Substitutions in an antibody Fv directed at an MJ1316 domain protein

The starting design is an antibody Fv whose heavy-chain and light-chain loops sit across helices and strands of its target, an MJ1316 RNA cyclic group end recognition domain-containing protein from the TACK group. All structures and outcomes here are computed, and none is measured. Numbering is sequential along each chain.

Target sequence: MGKGRVAEIISEMLYKPGERPEDYEIIFISRDERGNTEVVRGDEIRALHDRIIVRGREIPHHRIVEIRRRGIVLWKK

Starting design: VH: EVQLVESGGGLVQPGGSLRLSCAASGFTFSRNEMHWVRQAPGKGLEWVASIFPDGGLTYYADSVKGRFTISADTSKNTAYLQMNSLRAEDTAVYYCARGPWVGKVGFDYWGQGTLVTVSS VL: DIQMTQSPSSLSASVGDRVTITCRASQSVIIMLAWYQQKPGKAPKLLIYSATSLYSGVPSRFSGSRSGTDFTLTISSLQPEDFATYYCQQNMSMPLTFGQGTKVEIK

Modelled complex:
């Protein structure tokens, strides 16, 4: 399932020894009225069950549309 | 050297209030998740509350929701647990703990705990 | 809520024994699991982080492993200072939960 794959990537990015969260980009849909995307580096987030915490906001995994590592797309909706 | 020191425990009657403090040193407090974990006499560990550095997001165990408030004062490098409407089942040693951190899921530093006794 | 079920609840062992403690998560926690050691009157100490990684300063006789939702703490050759209570803890979702603990006693 897409939620399971996103959760797996984020958990390993943040918490598997040897990974560098700063090498990752997480692209998600913003809540603004225009539906714009935001990009954050992996070292700017915290993981929860079915969401991430970004700058004090909870972002559900289903709003994540792409994950890159060193510029290479790892996962895309 | 990372240290966490809890204080503010004591004896209180049911319905009373206490505020616990967790003074931190040796790290940047505002960049770390902080947690309260309690242990009733002879029992296991129970998570109570968490505060995240981003925006001060807070989370609570259902058993304490609405009665306890976790907060932090970054200028004093201190986290707090305000405990209201205390009940006998809140009797425990209360620990504060730090973590997780990038690359490390786990609470890597714990205070030595402060005892809260709720009794008539 | 994710429940963490430890087994056994207690065990008796001799110095030099291999000790295995298991912890099962009711839902996937991926690698978001830690093991702690606690001695009477003391705060818990982190042993294993991120399911399988040895925390700094912890003796190499301790190891953690994962198979799906089953997690194992192993002490390869039990030492006198290892008699304590051990807890697993998931950090995948709120509420954060601990196993009920495993007390390791001298046989």
């Amino acid at each position: 399932m897409g939620k399971g794959r996103v959760a797996e990537i984020i958990s390993e990015m943040l918490y598997k020894p040897g990974e560098r969260p700063e090498d990752y980009e997480i692209i998600f849909i913003s809540r603004d009225e225009r539906g714009n995307t935001e990009v954050v580096r992996g070292d700017e987030i915290r993981a929860l069950h079915d969401r991430i915490i970004v700058r004090g906001r909870e972002i559900p995994h289903h709003r994540i549309v792409e994950i890159r590592r060193r510029g290479i797309v790892l996962w895309k909706k | 050297e990372v240290q966490l020191v809890e204080s503010g425990g004591g004896l209180v009657q049911p319905g009373g209030s206490l505020r616990l403090s967790c003074a931190a040193s040796g790290f940047t407090f505002s960049r770390n998740e902080m947690h309260w974990v309690r242990q009733a006499p002879g029992k296991g560990l129970e998570w109570v509350a968490s505060i995240f550095p981003d925006g001060g997001l807070t989370y609570y165990a259902d058993s304490v929701k609405g009665r306890f408030t976790i907060s932090a004062d970054t200028s004093k490098n201190t986290a707090y647990l305000q405990m209201n409407s205390l009940r006998a089942e809140d009797t425990a040693v209360y620990y504060c703990a730090r973590g997780p951190w990038v690359g490390k899921v786990g609470f890597d530093y714990w205070g030595q705990g402060t005892l809260v006794t709720v009794s008539s | 809520d994710i429940q963490m079920t430890q087994s056994p609840s207690s065990l008796s062992a001799s110095v030099g024994d291999r000790v295995t403690i298991t912890c099962r998560a009711s839902q996937s926690v991926i690698i978001m699991l830690a093991w702690y050691q606690q001695k009477p009157g003391k705060a818990p100490k982190l042993l294993i982080y991120s399911a399988t990684s040895l925390y700094s300063g912890v003796p190499s006789r301790f190891s953690g492993s994962r198979s799906g939702t089953d997690f194992t703490l192993t002490i390869s050759s039990l030492q006198p200072e290892d008699f304590a209570t051990y807890y697993c803890q998931q950090n995948m979702s709120m509420p954060l939960t601990f196993g009920q603990g495993t007390k390791v006693e001298i046989k």

Heavy-chain Glu33 forms a salt bridge with target Arg46, while Phe52 and Leu57 of the same chain cover target Ile53. Heavy-chain CDR3 and light-chain CDR1 meet around target Tyr15, on a helix, and light-chain CDR3 lies against target Leu48 and His49.

Round 1 changes light-chain methionine 92 to glycine, and the variant is predicted to bind better than the starting design. This CDR3 position keeps its backbone hydrogen bond to target His49 but gives up its side-chain contact there. The pose shifts, with light-chain Ser28 reaching target His49 and heavy-chain Gly103 losing its backbone bond to target Leu14. Glycine may provide room or flexibility for a better fit. The variant becomes the current lead.

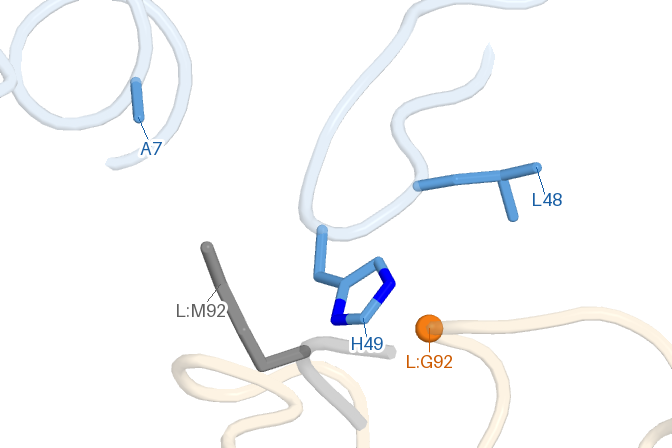
Light-chain methionine 92 to glycine near target Ala7, Leu48 and His49, with the old side chain gray, the new one orange and target residues blue. Each close-up shows one of several predicted models, with close polar atoms joined by dashes; some don't hold up in repeat predictions, and the text doesn't count them.

Round 2 introduces heavy-chain glycine 99 to lysine, which improves predicted affinity. The CDR3 glycine has no steady contact, whereas lysine lies against target Arg46, and the Gly103 bond to target Leu14 returns. The added packing may outweigh the proximity of two positive charges. Lys99 is retained.

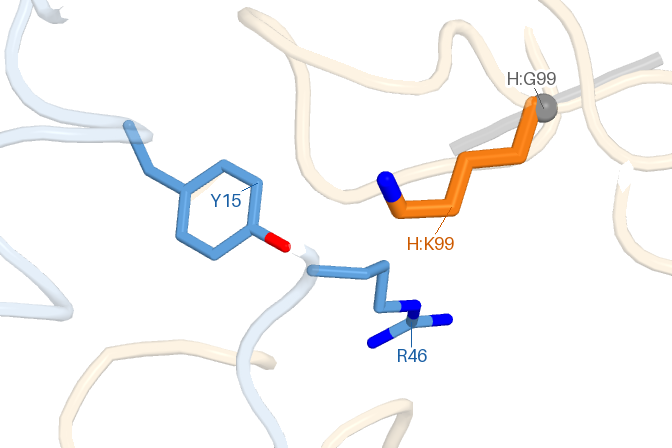
Heavy-chain glycine 99 to lysine near target Tyr15 and Arg46, with the old binder laid onto the new pose.

In round 3, the outcome of heavy-chain valine 105 to aspartate is a predicted gain in binding. Both residues touch target Tyr15 from CDR3, and light-chain Asn91 loses a hydrogen bond to target Arg46, so the contacts do not explain the gain. A carboxylate may suit the neighborhood of the tyrosine hydroxyl and the arginine. Asp105 is carried forward.

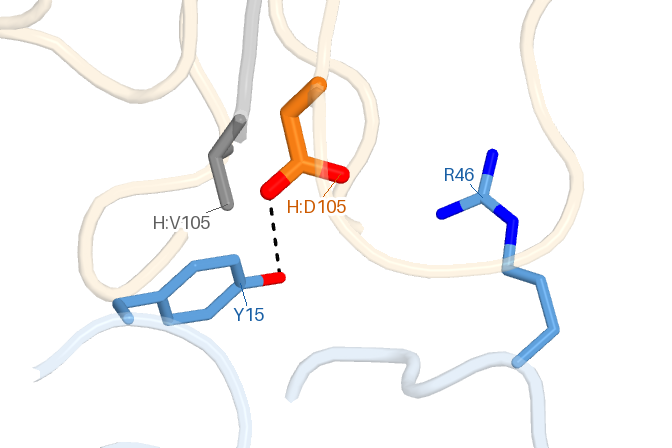
Heavy-chain valine 105 to aspartate near target Tyr15 and Arg46.

Round 4 pairs heavy-chain glutamate 33 to aspartate with light-chain serine 28 to asparagine, and predicted affinity declines from the current lead. Both CDR1 positions keep their interactions, the salt bridge to target Arg46 and the backbone hydrogen bond to target His49 respectively. However, heavy-chain Trp101 leaves target Ile53, and heavy-chain Val102 leaves target Asp43. The two effects cannot be separated here, and neither substitution is kept.

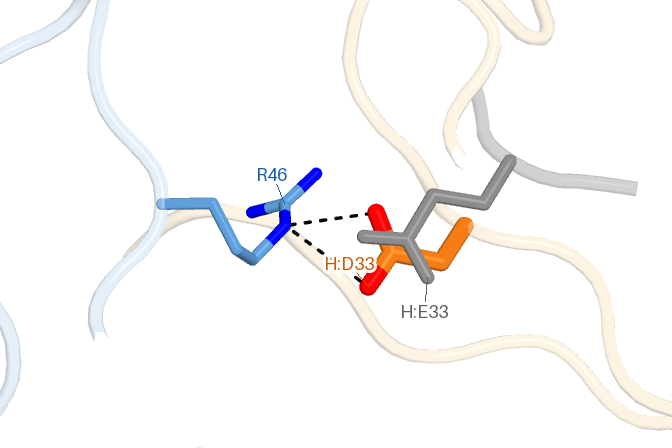
Heavy-chain glutamate 33 to aspartate beside target Arg46.

Round 5 tests light-chain glycine 92 to aspartate, and modelled binding is greatly reduced. Aspartate preserves the backbone bond to target His49 and adds both a hydrogen bond to that residue and a salt bridge to target Lys3. Meanwhile light-chain Ser28 loses His49, and heavy-chain Trp101 loses target Ile53. A side chain here apparently disturbs the wider fit more than its new bonds repay. Gly92 stays.

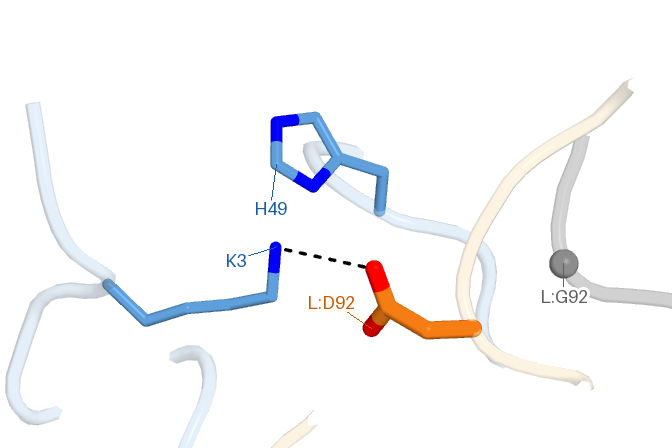
Light-chain glycine 92 to aspartate near target Lys3 and His49.

With heavy-chain tyrosine 59 to tryptophan in round 6, the current lead is expected to remain the better binder. The CDR2 tyrosine hydrogen-bonds to target Glu58, while tryptophan only rests against it. A hydroxyl probably suits this carboxylate better than a larger ring does. Tyr59 stays.

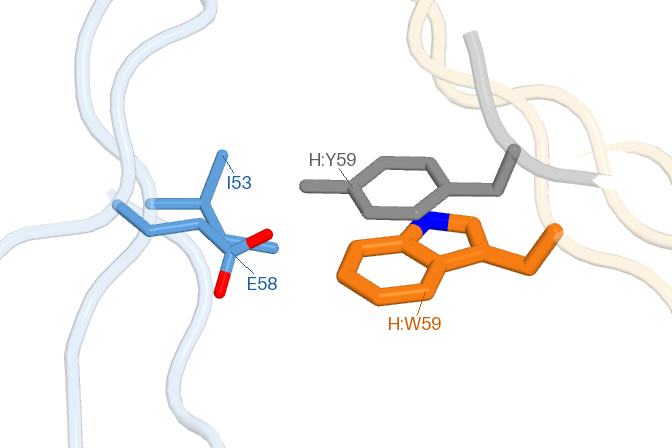
Heavy-chain tyrosine 59 to tryptophan near target Ile53 and Glu58.

Round 7 combines heavy-chain glutamate 33 to aspartate with light-chain threonine 52 to serine, and the variant is predicted to bind worse than the current lead. The salt bridge to target Arg46 persists, and neither residue at light-chain position 52, in CDR2, has a steady contact. Heavy-chain Arg31 gains a salt bridge to target Asp43 but approaches the like charge of target Arg41, and heavy-chain Trp101 again loses target Ile53. The pair is dropped.

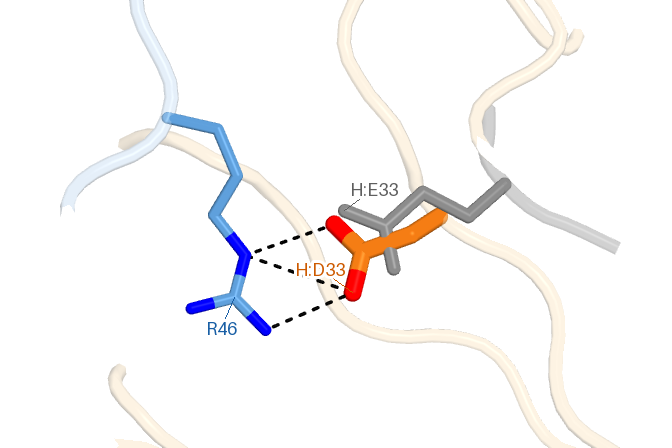
Heavy-chain glutamate 33 to aspartate next to target Arg46.

Round 8 introduces three light-chain substitutions, serine 28 to asparagine, threonine 52 to serine and asparagine 91 to leucine, and predicted affinity improves. Positions 28 and 91 keep their backbone hydrogen bonds to target His49 and Arg46 respectively, and position 52 still makes no steady contact. Heavy-chain Arg31 gains a hydrogen bond to the backbone of target Asp43. No single substitution can be credited, and all three enter the current lead.

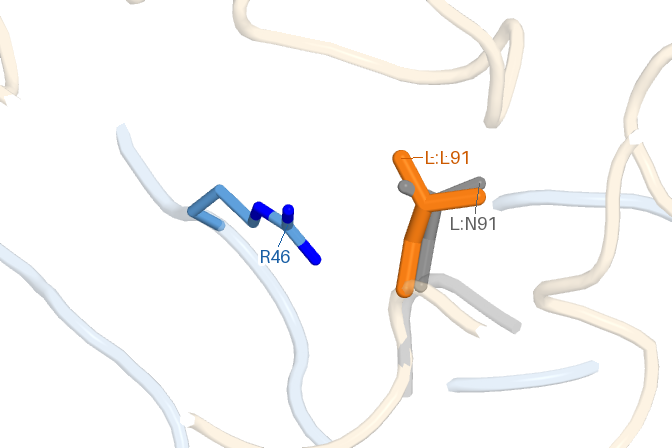
Light-chain asparagine 91 to leucine beside target Arg46.

In round 9, light-chain leucine 91 to isoleucine brings a large predicted loss of binding. The backbone bond to target Arg46 remains, and the contacts offer no explanation. Isoleucine branches closer to the backbone, which may strain CDR3 or its fit within the antibody. Leu91 stays.

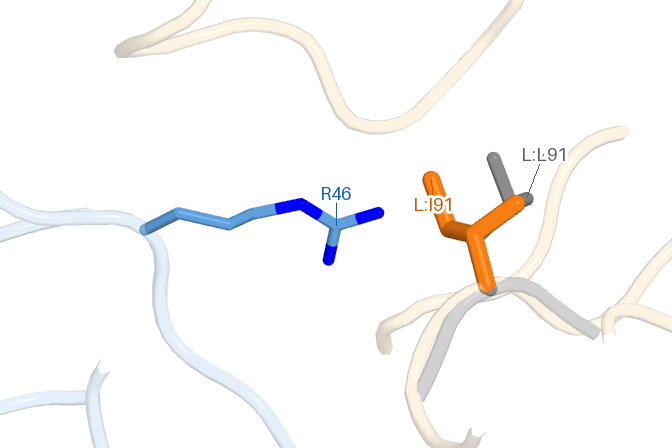
Light-chain leucine 91 to isoleucine beside target Arg46.

Round 10 combines heavy-chain valine 102 to threonine, heavy-chain aspartate 105 to valine and light-chain isoleucine 30 to leucine, and predicted affinity falls below the current lead. Position 102 keeps target Asp43 but loses Pro21. Position 105 still touches target Tyr15 but loses the hydrogen bond that aspartate makes to it in the current lead. Position 30 only grazes the target with either residue. The decline agrees with round 3, although Val105 is not isolated here. None is kept.

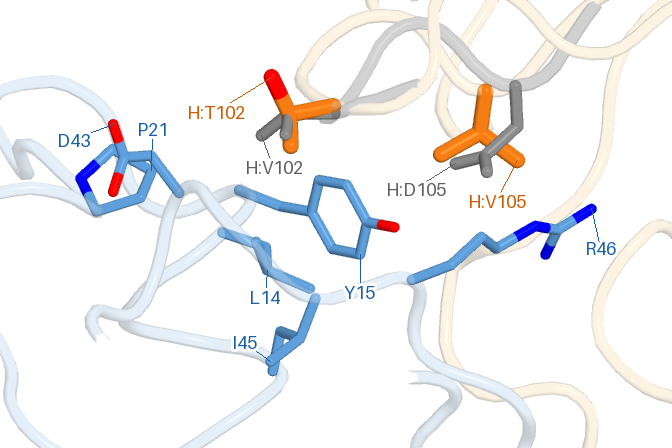
Heavy-chain valine 102 to threonine and aspartate 105 to valine among target Leu14, Tyr15, Pro21, Asp43, Ile45 and Arg46.

Round 11 tests heavy-chain glutamate 33 to aspartate alone, and modelled binding is reduced. The salt bridge to target Arg46 survives and heavy-chain Phe52 and Leu57 gain contacts, but heavy-chain Trp101 loses target Ile53 and its hydrogen bond to the Glu44 backbone. In this background, the shorter acid seems to preserve the charge pair at a cost to its surroundings. Glu33 stays.

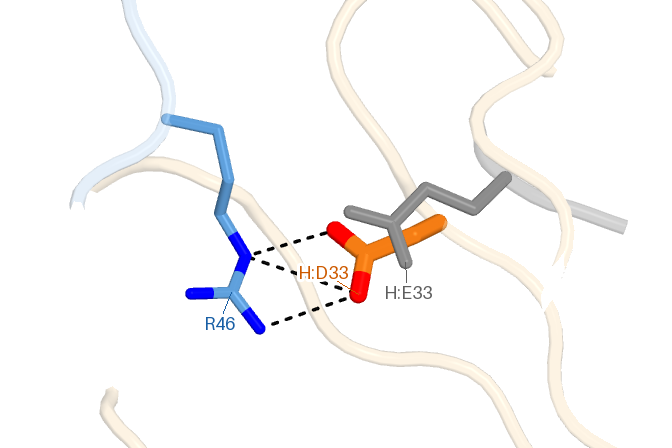
Heavy-chain glutamate 33 to aspartate with target Arg46.

With heavy-chain glutamate 33 to aspartate and valine 102 to threonine together in round 12, the variant is expected to outperform the current lead. Thr102 touches target Leu14 and Pro21, where valine touches Pro21 and Asp43. Target Arg46 now forms salt bridges with both heavy-chain Asp33 and Asp54, and heavy-chain Lys99 no longer crowds it, a plausibly better charge arrangement. Comparison with round 11 shows that Thr102 helps when Asp33 is present, but its value alone is untested. Both are carried forward.

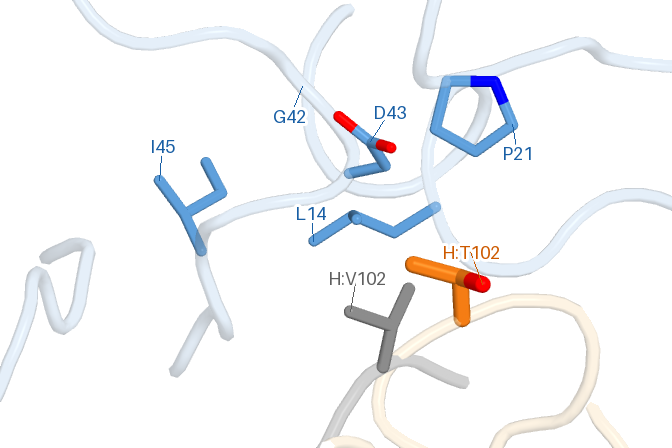
Heavy-chain valine 102 to threonine among target Leu14, Pro21, Gly42, Asp43 and Ile45.

Round 13 combines heavy-chain aspartate 33 to glutamate, heavy-chain tryptophan 101 to lysine and light-chain glycine 92 to tryptophan, and the variant is predicted to bind far worse. Glu33 keeps the salt bridge to target Arg46, but heavy-chain Asp54 loses its own. Lys101 has no steady contact, whereas Trp101 lies against target Glu44 and Arg46. Trp92 adds contacts with target Ala47, Leu48 and His49. Lost aromatic packing and bulk at position 92 could each contribute. All three are discarded.

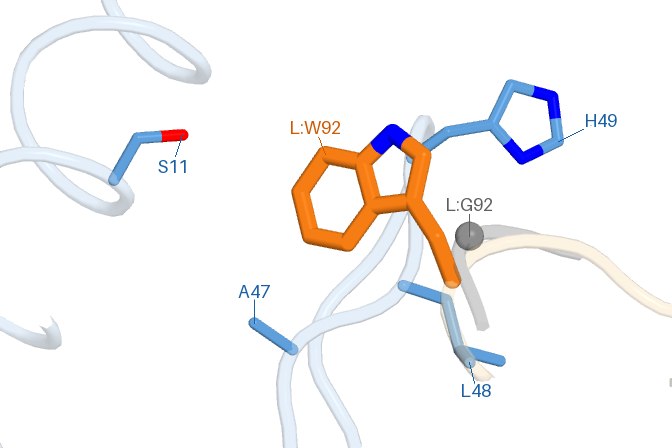
Light-chain glycine 92 to tryptophan near target Ser11, Ala47, Leu48 and His49.

In round 14, heavy-chain aspartate 54 to threonine severely compromises predicted affinity. The CDR2 aspartate forms a salt bridge with target Arg46, while neutral threonine makes no steady contact. No other contact changes, which points to the lost charge pair as the cause. Asp54 stays.

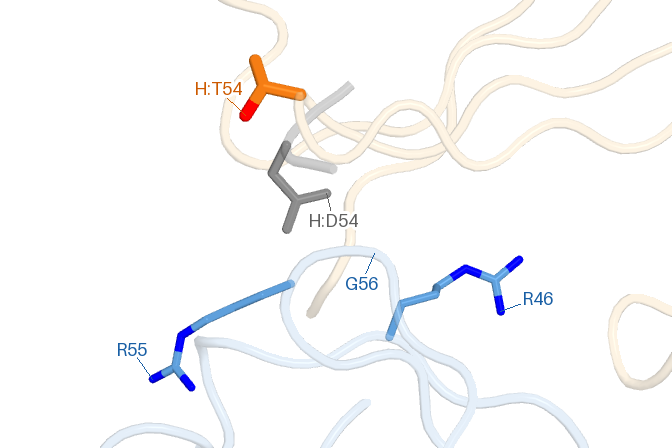
Heavy-chain aspartate 54 to threonine near target Arg46, Arg55 and Gly56.

In round 15, the outcome of heavy-chain aspartate 105 to proline is a predicted loss of binding. Proline still touches target Tyr15, but heavy-chain Lys99 loses that residue, and heavy-chain Thr102 and Gly103 both lose target Leu14. Proline removes the carboxylate and constrains the backbone, probably unsettling CDR3. Asp105 stays.

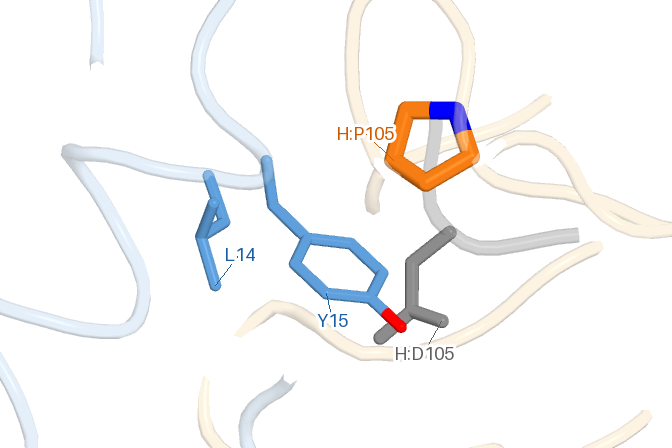
Heavy-chain aspartate 105 to proline near target Leu14 and Tyr15.

The best design overall is the round 12 variant, predicted to bind far better than the starting design, with a confidently modelled interface. It carries heavy-chain Asp33, Lys99, Thr102 and Asp105, and light-chain Asn28, Ser52, Leu91 and Gly92.

Final design: VH: EVQLVESGGGLVQPGGSLRLSCAASGFTFSRNDMHWVRQAPGKGLEWVASIFPDGGLTYYADSVKGRFTISADTSKNTAYLQMNSLRAEDTAVYYCARKPWTGKDGFDYWGQGTLVTVSS VL: DIQMTQSPSSLSASVGDRVTITCRASQNVIIMLAWYQQKPGKAPKLLIYSASSLYSGVPSRFSGSRSGTDFTLTISSLQPEDFATYYCQQLGSMPLTFGQGTKVEIK

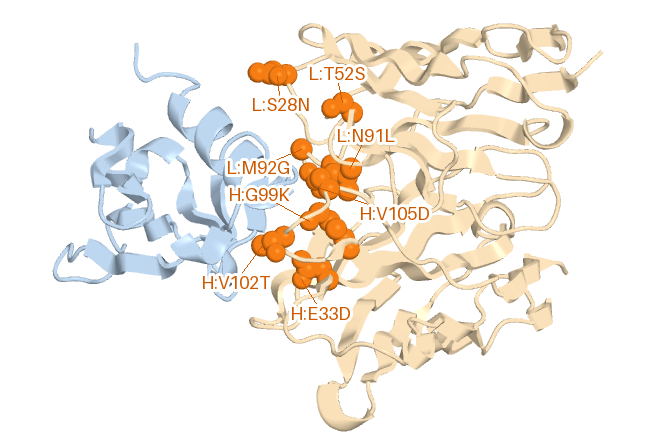
The whole final complex, with the target pale blue, the binder pale orange and side chains that differ from the start as orange spheres.

The predictions favor a binder that meets target Arg46 with acids at heavy-chain positions 33 and 54, flanked by aromatic Phe52 and Trp101. Aspartate at 33 is favored only together with Thr102. Around target Leu14 and Tyr15, they favor heavy-chain Lys99 and Asp105 and a CDR3 shape that preserves the Gly103 backbone bond. Target Glu58 is better served by tyrosine than tryptophan at heavy-chain 59, and target His49 by glycine at light-chain 92. Light-chain Ile30, Ile31, Met32 and Met94 supply hydrophobic contact with the target helix and Leu48, although this is largely untested. The predictions disfavor larger residues at light-chain 92, isoleucine at light-chain 91, loss of the acid at heavy-chain 54, and valine or proline at heavy-chain 105.